The binder covers a patch of eukaryotic translation elongation factor 1 epsilon-1 where a helix and its neighbouring loops present aromatic rings, small nonpolar side chains and scattered charges. All structures and binding outcomes here are computational estimates, and none has been measured.

Target sequence: MAAAAELSLLEKSLGLSKGNKYSAQGERQSPVLQTNNGPSLTGLTTIAAHLVKQANKEYLLGSTAEEKAIVQQWLEYRVTQVDGHSSKNDIHTLLKDLNSYLEDKVYLTGYNFTLADILLYYGLHRFIVDLTVQEKEKYLNVSRWFCHIQHYPGIRQHLSSVVFIKNRLYTNSH

Starting design, a 79-residue minibinder: SLGNMTKEEVLKEIAKLAKKFYKAMGKDLDKEGFKKELEELKAKVKAYIKNNGDYEQVEDRFQGFEPFMLDYIEQLENQ

Folding the sequences together gives this model.
């Protein structure tokens, strides 16, 4: 998904009625947003954090200093690890590690729904939607988390829904 | 009390039920017990939204969790 298209999804998920225009800059084609009262903003995560503040939903950036640090870590992970993957083999290593991380967590920060959950959901969608039943069962914690996030009002929008419940994700097929 | 909970208290109640539900998924889940707990939580959420102008975070989080939980329970009931 192109960065500008994802930022438009995020705008709608945040309830923003104002459609921003995004340009691209540099060899990475990083998104650029010109603000009314400040410098231009460059990069998916910088712009996403700005949109969260614009929507008056700053709680999505974390409530404590520790939670804010965890959110920032996952936003960086999205850009450096998820967006850098072009191979399906590379994504399965990522999904294995994420699955272990989520074993005892509801959200990426643990107990709080944040921008990290939204952006990682969008970044992983193209990979999760193509998983087989067996692969979804292998990554049960990722599948559970992904299905939970997609139920949030305004998050999934036109994206394909991932169905886990009919497959009994937490039981063996034997 | 339903009318006097803080935002943090309501958010903690949602997170507690969500974690309890996550631990029960894939095991012998008490469907009727969870439905009862969800109804009790929903009453707390509705009271908070009615009594507070700054309700959006509580509303968004509950509206994400409730349909997820009910959809899972419904699938178990139809097996």
């Amino acid at each position: 998904m192109a960065a500008a298209a994802e930022l438009s999804l995020l705008e709608k998920s945040l309830g923003l009625s104002k459609g921003n225009k995004y340009s691209a800059q540099g060899e990475r084609q990083s998104p650029v947003l010109q603000t009314n009262n400040g410098p231009s903003l460059t990069g998916l995560t910088t712009i996403a954090a700005h949109l969260v503040k614009q929507a008056n939903k700053e709680y999505l950036l974390g409530s404590t200093a520790e939670e804010k640090a965890i959110v920032q870590q996952w936003l960086e992970y999205r850009v450096t690890q998820v967006d850098g993957h072009s191979s399906k083999n590379d994504i399965h290593t990522l999904l294995k590690d994420l699955n272990s991380y989520l074993e005892d967590k509801v959200y990426l920060t643990g107990y709080n729904f944040t921008l990290a959950d939204i952006l990682l959901y969008y970044g992983l969608h193209r990979f999760i939607v193509d998983l087989t039943v067996q692969e979804k069962e292998k990554y049960l914690n990722v599948s559970r988390w992904f299905c939970h996030i997609q139920h949030y009002p305004g998050i999934r929008q036109h994206l394909s829904s991932v169905v886990f419940i009919k497959n009994r994700l937490y039981t063996n097929s034997h | 009390s339903l009318g006097n909970m803080t935002k943090e208290e309501v958010l903690k109640e949602i997170a507690k039920l969500a974690k309890k539900f996550y631990k029960a998924m894939g095991k012998d889940l008490d469907k009727e017990g969870f439905k009862k707990e969800l109804e009790e939580l929903k009453a707390k959420v509705k009271a908070y939204i009615k009594n507070n102008g700054d309700y959006e975070q509580v509303e968004d989080r509950f509206q994400g969790f409730e349909p997820f939980m009910l959809d899972y329970i419904e699938q178990l009931e139809n097996q």

At the start, the binder's helix 1 lies across target V106 and Y111 and reaches R144 and H148. Its helix 3 runs from target K57 and Y59 past H151 to I165. Each round mutates the binder and is compared with the running best, initially the starting design.

## Round 1: A15K

Problem: What happens when A15K puts a long, charged side chain into helix 1?

Solution: The predicted effect is negative. Binder A15 rests against target Y111, and so does the lysine, so the contacts do not explain the loss. A methyl group may simply suit this spot better than a flexible chain whose charge needs water.

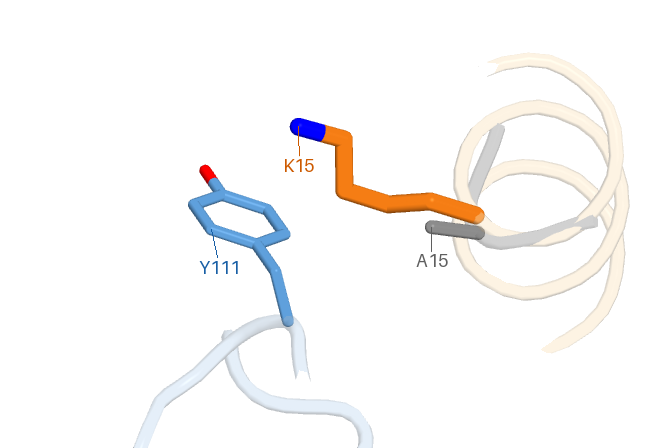
A15K beside target Y111, with the old side chain gray, the new one orange and target residues blue. Dashes in these pictures mark polar contacts in a single prediction; the text goes by what most predictions agree on, which may be fewer bonds.

## Round 2: F68Q

Problem: How does the design respond to F68Q, an aromatic-to-polar change in helix 3?

Solution: The predicted effect is strongly negative. Binder F68 lies against target C147, H148 and H151, and with glutamine the model finds no reliable placement for the binder. The flat, nonpolar ring probably covers the cysteine and histidines in a way a polar amide cannot.

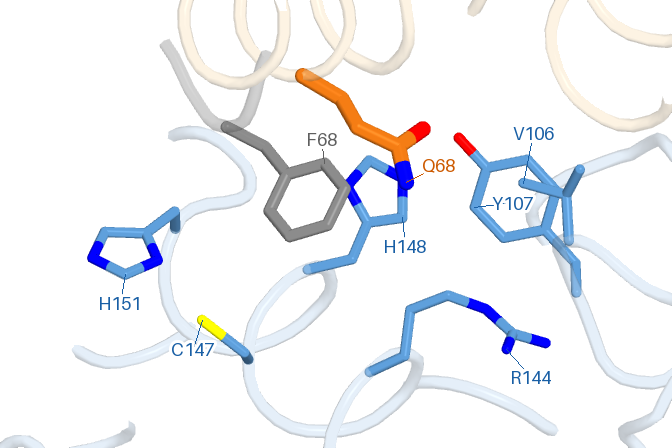
F68Q with target R144, C147, H148 and H151.

## Round 3: Y22D, R61E, D71P

Problem: What follows from Y22D in helix 1 together with R61E and D71P in helix 3?

Solution: Together they have a large negative predicted effect, and the binding arrangement becomes uncertain. Binder Y22 originally touches target K105, V106 and R144 and hydrogen-bonds to H148. Binder R61 and D71 hydrogen-bond to target N112 and H151, respectively. Losing a ring, reversing a charge and putting proline in a helix could each do harm, and this round cannot separate them.

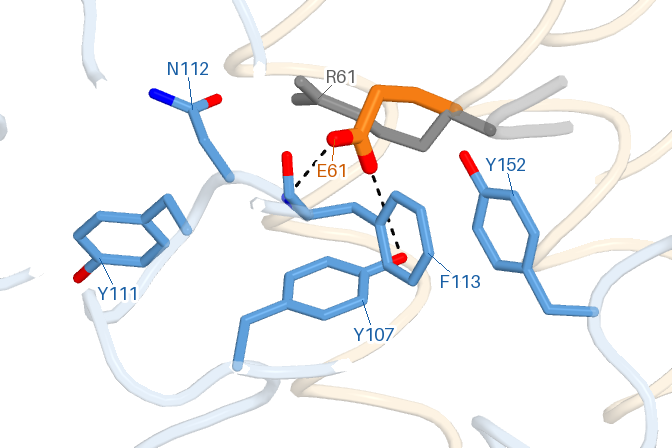
R61E with target Y107, Y111, N112, F113 and Y152.

## Round 4: G26K, F68L, L76G

Problem: How does the loop mutation G26K combine with F68L and L76G in helix 3?

Solution: The predicted effect is negative by a wide margin, and the binder shifts. Where F68 met target C147, H148 and H151, leucine meets V106, H148 and Y170. Binder position 26, previously without a steady partner, now grazes target D104 and N172, while position 76 has none before or after. Helix 1 loses contacts with target V106 and Y111 despite gaining others. The missing ring is a plausible cause, but the glycine changes may also alter the backbone.

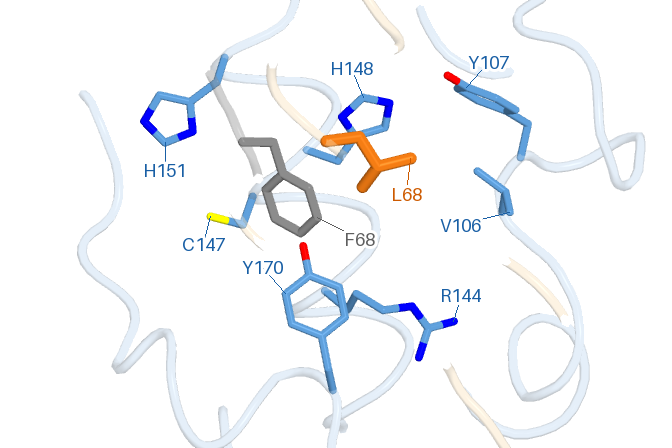
F68L with target V106, C147, H148, H151 and Y170.

## Round 5: G64K

Problem: What does G64K do by adding a side chain to helix 3?

Solution: Its predicted effect is sharply negative. Binder G64 skims target H148, H151, Y152 and P153, and the lysine variant cannot be docked with confidence. Glycine probably lets the helix approach closely, leaving too little room for lysine.

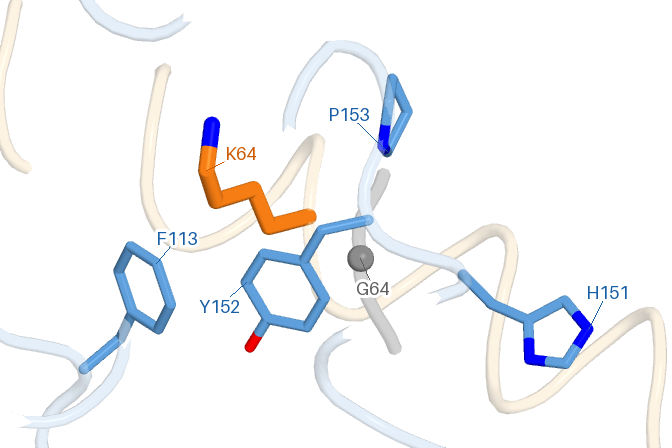
G64K with target F113, H151, Y152 and P153.

## Round 6: E56W

Problem: What comes of E56W, which trades an acid in helix 3 for a large ring?

Solution: A strongly negative effect is predicted. Binder E56 has light contact with target K57 and Y59, whereas tryptophan only brushes Y59. So small a contact change hardly explains the size of the loss, although glutamate's attraction to the lysine may contribute.

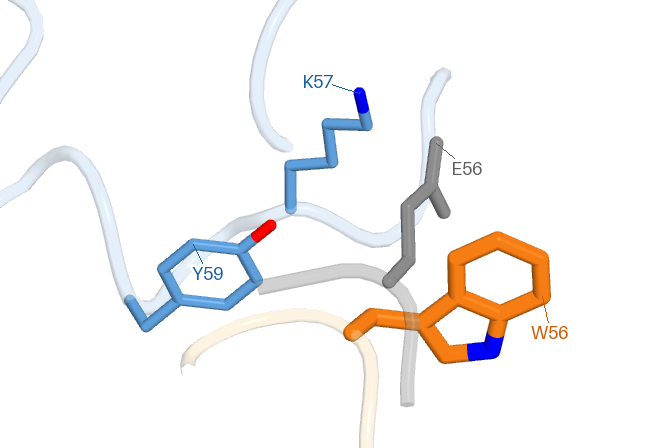
E56W with target K57 and Y59.

## Round 7: M25G

Problem: How does the design fare with M25G, in the loop after helix 1?

Solution: Here the predicted effect is negative. Binder M25 leans on target R144, while glycine merely grazes Y170 and T171. New contacts elsewhere, from binder F21 and F68 to target Y170 and from binder Q75 to the target K166 backbone, do not compensate. Methionine likely helps by covering the hydrocarbon part of the arginine.

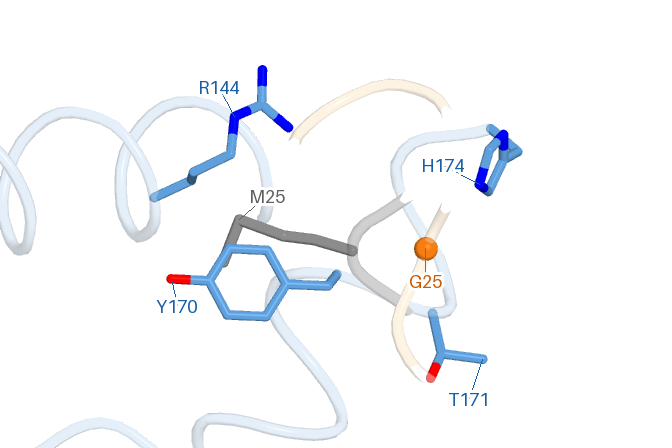
M25G with target R144, Y170, T171 and H174.

## Round 8: Y22P, F68R, Q75N

Problem: What is the result of Y22P in helix 1 with F68R and Q75N in helix 3?

Solution: The set has a heavily negative predicted effect and yields no dependable binding arrangement. It removes both binder rings around target H148 and shortens binder Q75, which lay against target I165. Proline may also distort helix 1. The result agrees with a need for a ring at position 68, without isolating it.

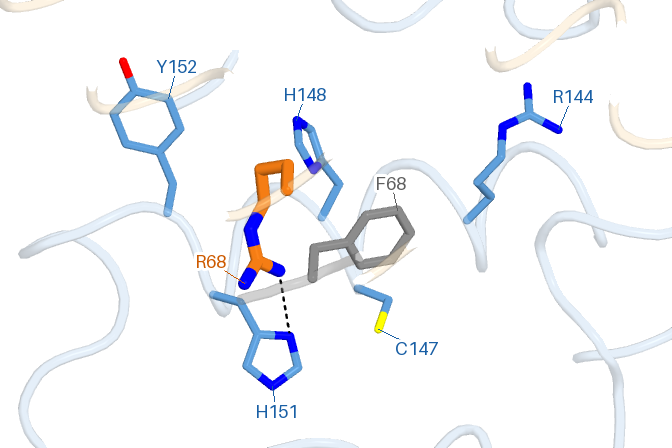
F68R with target R144, C147, H148, H151 and Y152.

## Round 9: F65Y

Problem: What changes when F65Y adds a hydroxyl group in helix 3?

Solution: The predicted effect is large and negative. Binder F65 only brushes target H148. Tyrosine instead meets target V106 and Y107 and hydrogen-bonds to the Y111 backbone, but the binder shifts and its A15, A18 and K19 lose their contacts with target Y111 and V106. A new hydrogen bond can evidently come at the expense of the wider fit.

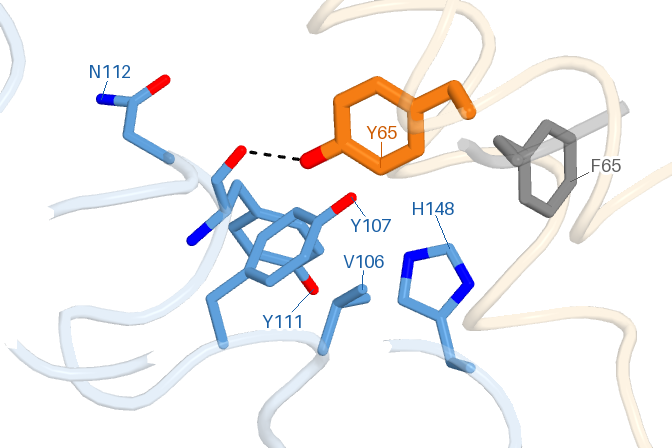
F65Y with target V106, Y107, Y111, N112 and H148.

## Round 10: F65W

Problem: How does the double ring of F65W fare in helix 3?

Solution: This mutation has a strongly negative predicted effect. Tryptophan trades the light touch on target H148 for contact with V106 and Y107. The binder moves and loses the same helix 1 contacts as with tyrosine, despite a new salt bridge from binder D71 to target K166. Both results suggest limited room at position 65.

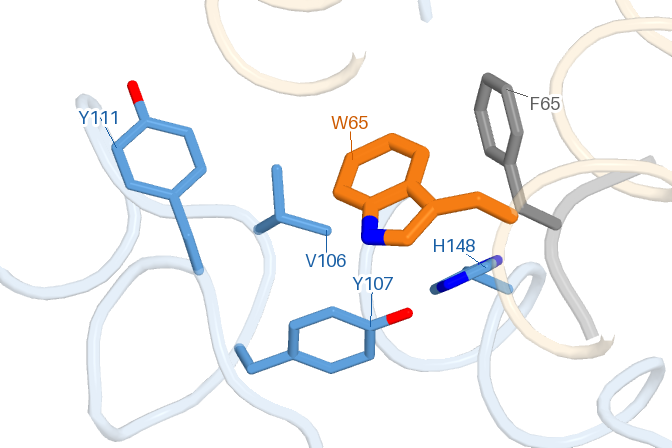
F65W with target V106, Y107, Y111 and H148.

## Round 11: F65A

Problem: What if F65A reduces that side chain to a methyl group?

Solution: The predicted effect is steeply negative, and the binder's position becomes unresolved. The original slight contact with target H148 does not account for this. Binder F65 may fill space that supports the binder's own helices, which alanine would leave empty.

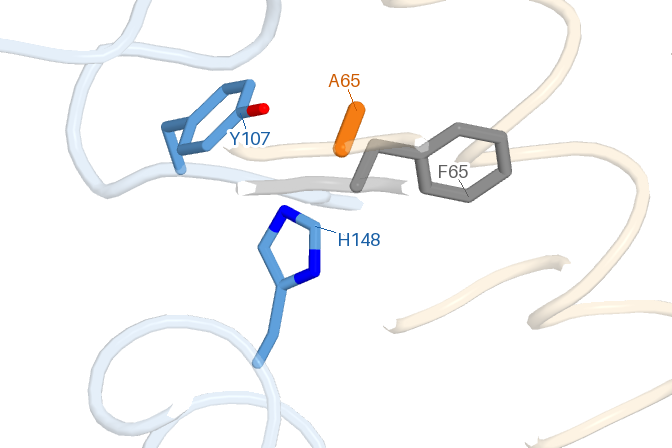
F65A with target Y107 and H148.

## Round 12: M25D, Q63G, F65Y

Problem: What happens when M25D in the loop joins Q63G and F65Y in helix 3?

Solution: The combination is strongly negative in predicted effect, with no trustworthy placement. It replaces the binder's methionine against target R144, its glutamine against P153 and its phenylalanine near H148. Aspartate could in principle pair with the arginine, but no rescue appears. F65Y is already costly alone, so the other mutations cannot be judged individually.

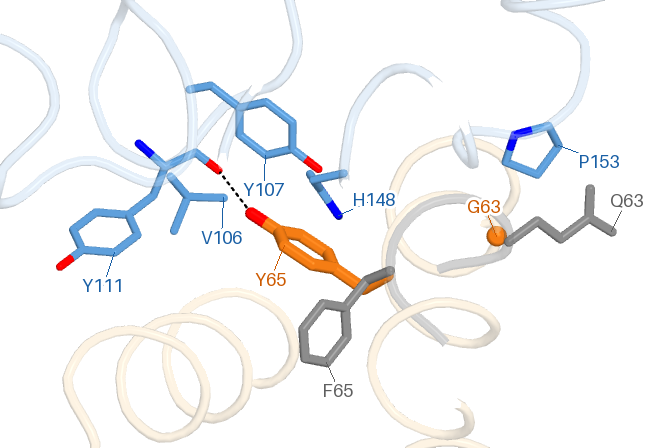
F65Y and Q63G with target V106, Y107, Y111, H148 and P153.

## Round 13: K19L, L29I, D60L

Problem: How do K19L in helix 1, L29I in a loop and D60L in helix 3 act together?

Solution: The predicted effect is strongly positive, and all three carry forward into a new running best. Binder position 19 gives up a hydrogen bond to target Y111 and nestles against D104, K105 and V106. Position 60 exchanges a salt bridge with target K57 for contact with Y152 and P153. Position 29 has no steady target partner either way. Binder R61 and Y72 also gain contacts with target F113 and F164, respectively.

Covering nonpolar surface with leucine may be worth more than the polar bonds lost, since water competes for exposed ones. No single mutation can be given the credit.

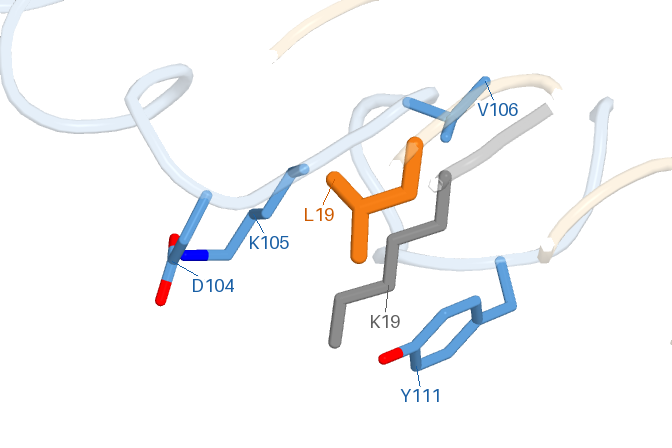
K19L with target D104, K105, V106 and Y111.

## Round 14: Q57N, F65W, F68K

Problem: What do Q57N, F65W and F68K, all in helix 3, do to the running best?

Solution: Their predicted effect is severely negative, and the model cannot settle on a placement. In the running best, binder Q57 lies against target Y59, F65 against H148, and F68 against C147, H148 and H151. Changing either phenylalanine alone was already costly, making them likelier causes than the shortened amide.

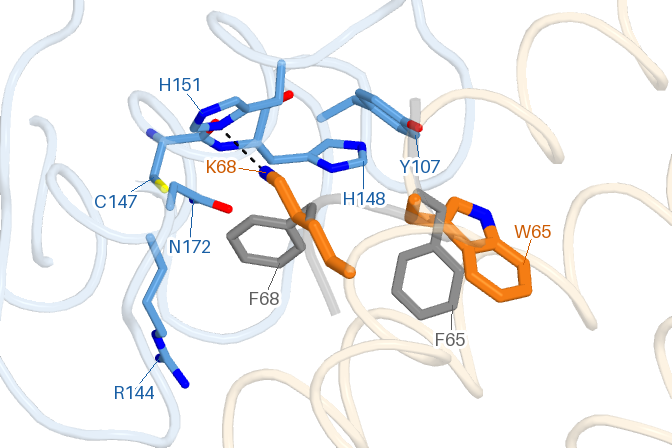
F68K and F65W with target Y107, R144, C147, H148 and H151.

## Round 15: R61Q

Problem: What follows when R61Q places a neutral amide in helix 3?

Solution: The predicted effect is positive, and R61Q joins the running best. Arginine rested against target Y107 and F113. Glutamine touches target N112 and F113 and hydrogen-bonds to the backbone of Y111 and F113, with a further backbone hydrogen bond involving Y152. Binder K12 also gains contact with target Y111, and binder E56 with K57 and Y59. The shorter amide, which both donates and accepts hydrogen bonds, seems well matched to this loop's backbone.

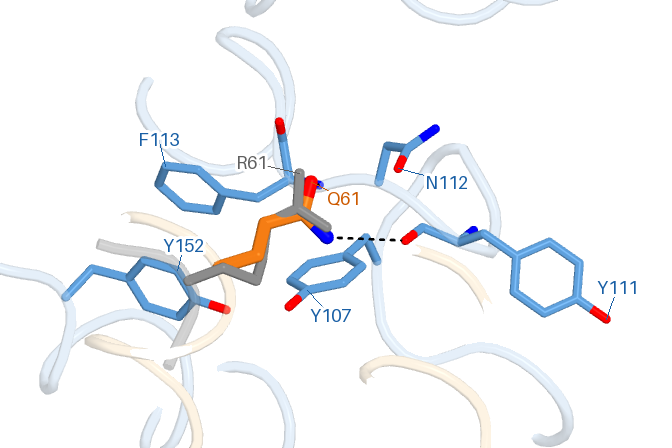
R61Q with target Y107, Y111, N112, F113 and Y152.

## Round 16: L11I, K23R, F65L

Problem: How do L11I and K23R in helix 1 combine with F65L in helix 3?

Solution: The predicted effect is roughly neutral, so the running best stays. Binder position 11 goes from grazing target Y111 and N112 to resting on Y111. Position 23 stays in faint contact with target R144 but leaves E103, and position 65 loosens against H148. Gains and losses elsewhere appear to balance. In this company leucine is tolerated at 65, suggesting that nonpolar bulk matters there more than a ring.

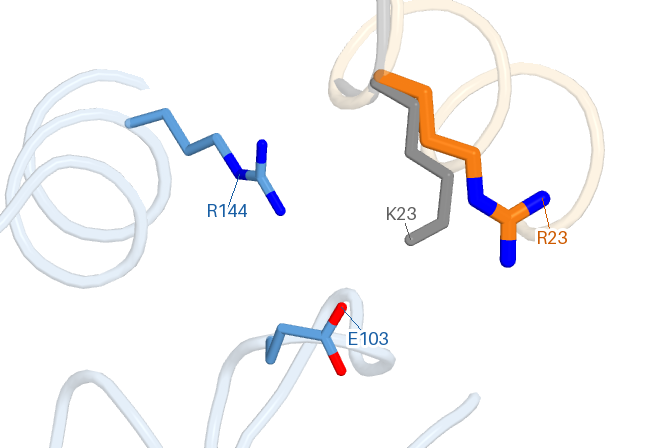
K23R with target E103 and R144.

## The overall best

The best design is the one from round 15, carrying K19L, L29I, D60L and R61Q. Its predicted binding is far better than the start's, and its interface is modelled with confidence.

Final sequence: SLGNMTKEEVLKEIAKLALKFYKAMGKDIDKEGFKKELEELKAKVKAYIKNNGDYEQVELQFQGFEPFMLDYIEQLENQ

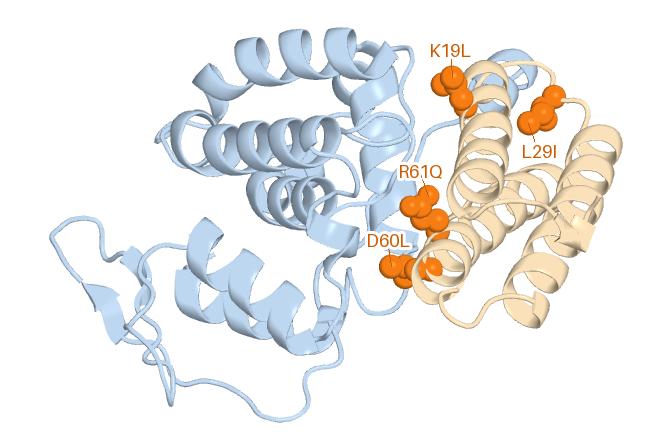
The final complex, with the target pale blue, the binder pale orange and side chains that differ from the start as orange spheres.

## What this target wants

The predictions favor an interface built around target H148, with binder F68 covering C147, H148 and H151 and binder Y22 offering a ring and a hydrogen bond, though Y22 was never changed alone. Nearby, they favor glycine at binder position 64 and a nonpolar side chain at 65, either phenylalanine or possibly leucine.

Around this centre, they favor binder A15 against target Y111, M25 against R144, and E56 beside K57 and Y59. Glutamine at binder position 61 suits the backbone of the target's Y111–F113 loop. Binder leucines at 19 and 60, facing target V106 and Y152/P153 respectively, are favored as part of a set with L29I.

The predictions argue against polar or charged replacements for binder F68, lysine at 15 or 64, tryptophan at 56, glycine at 25, and alanine, tyrosine or tryptophan at 65. They also disfavor new contacts won by shifting helix 1 out of its place along target V106 and Y111.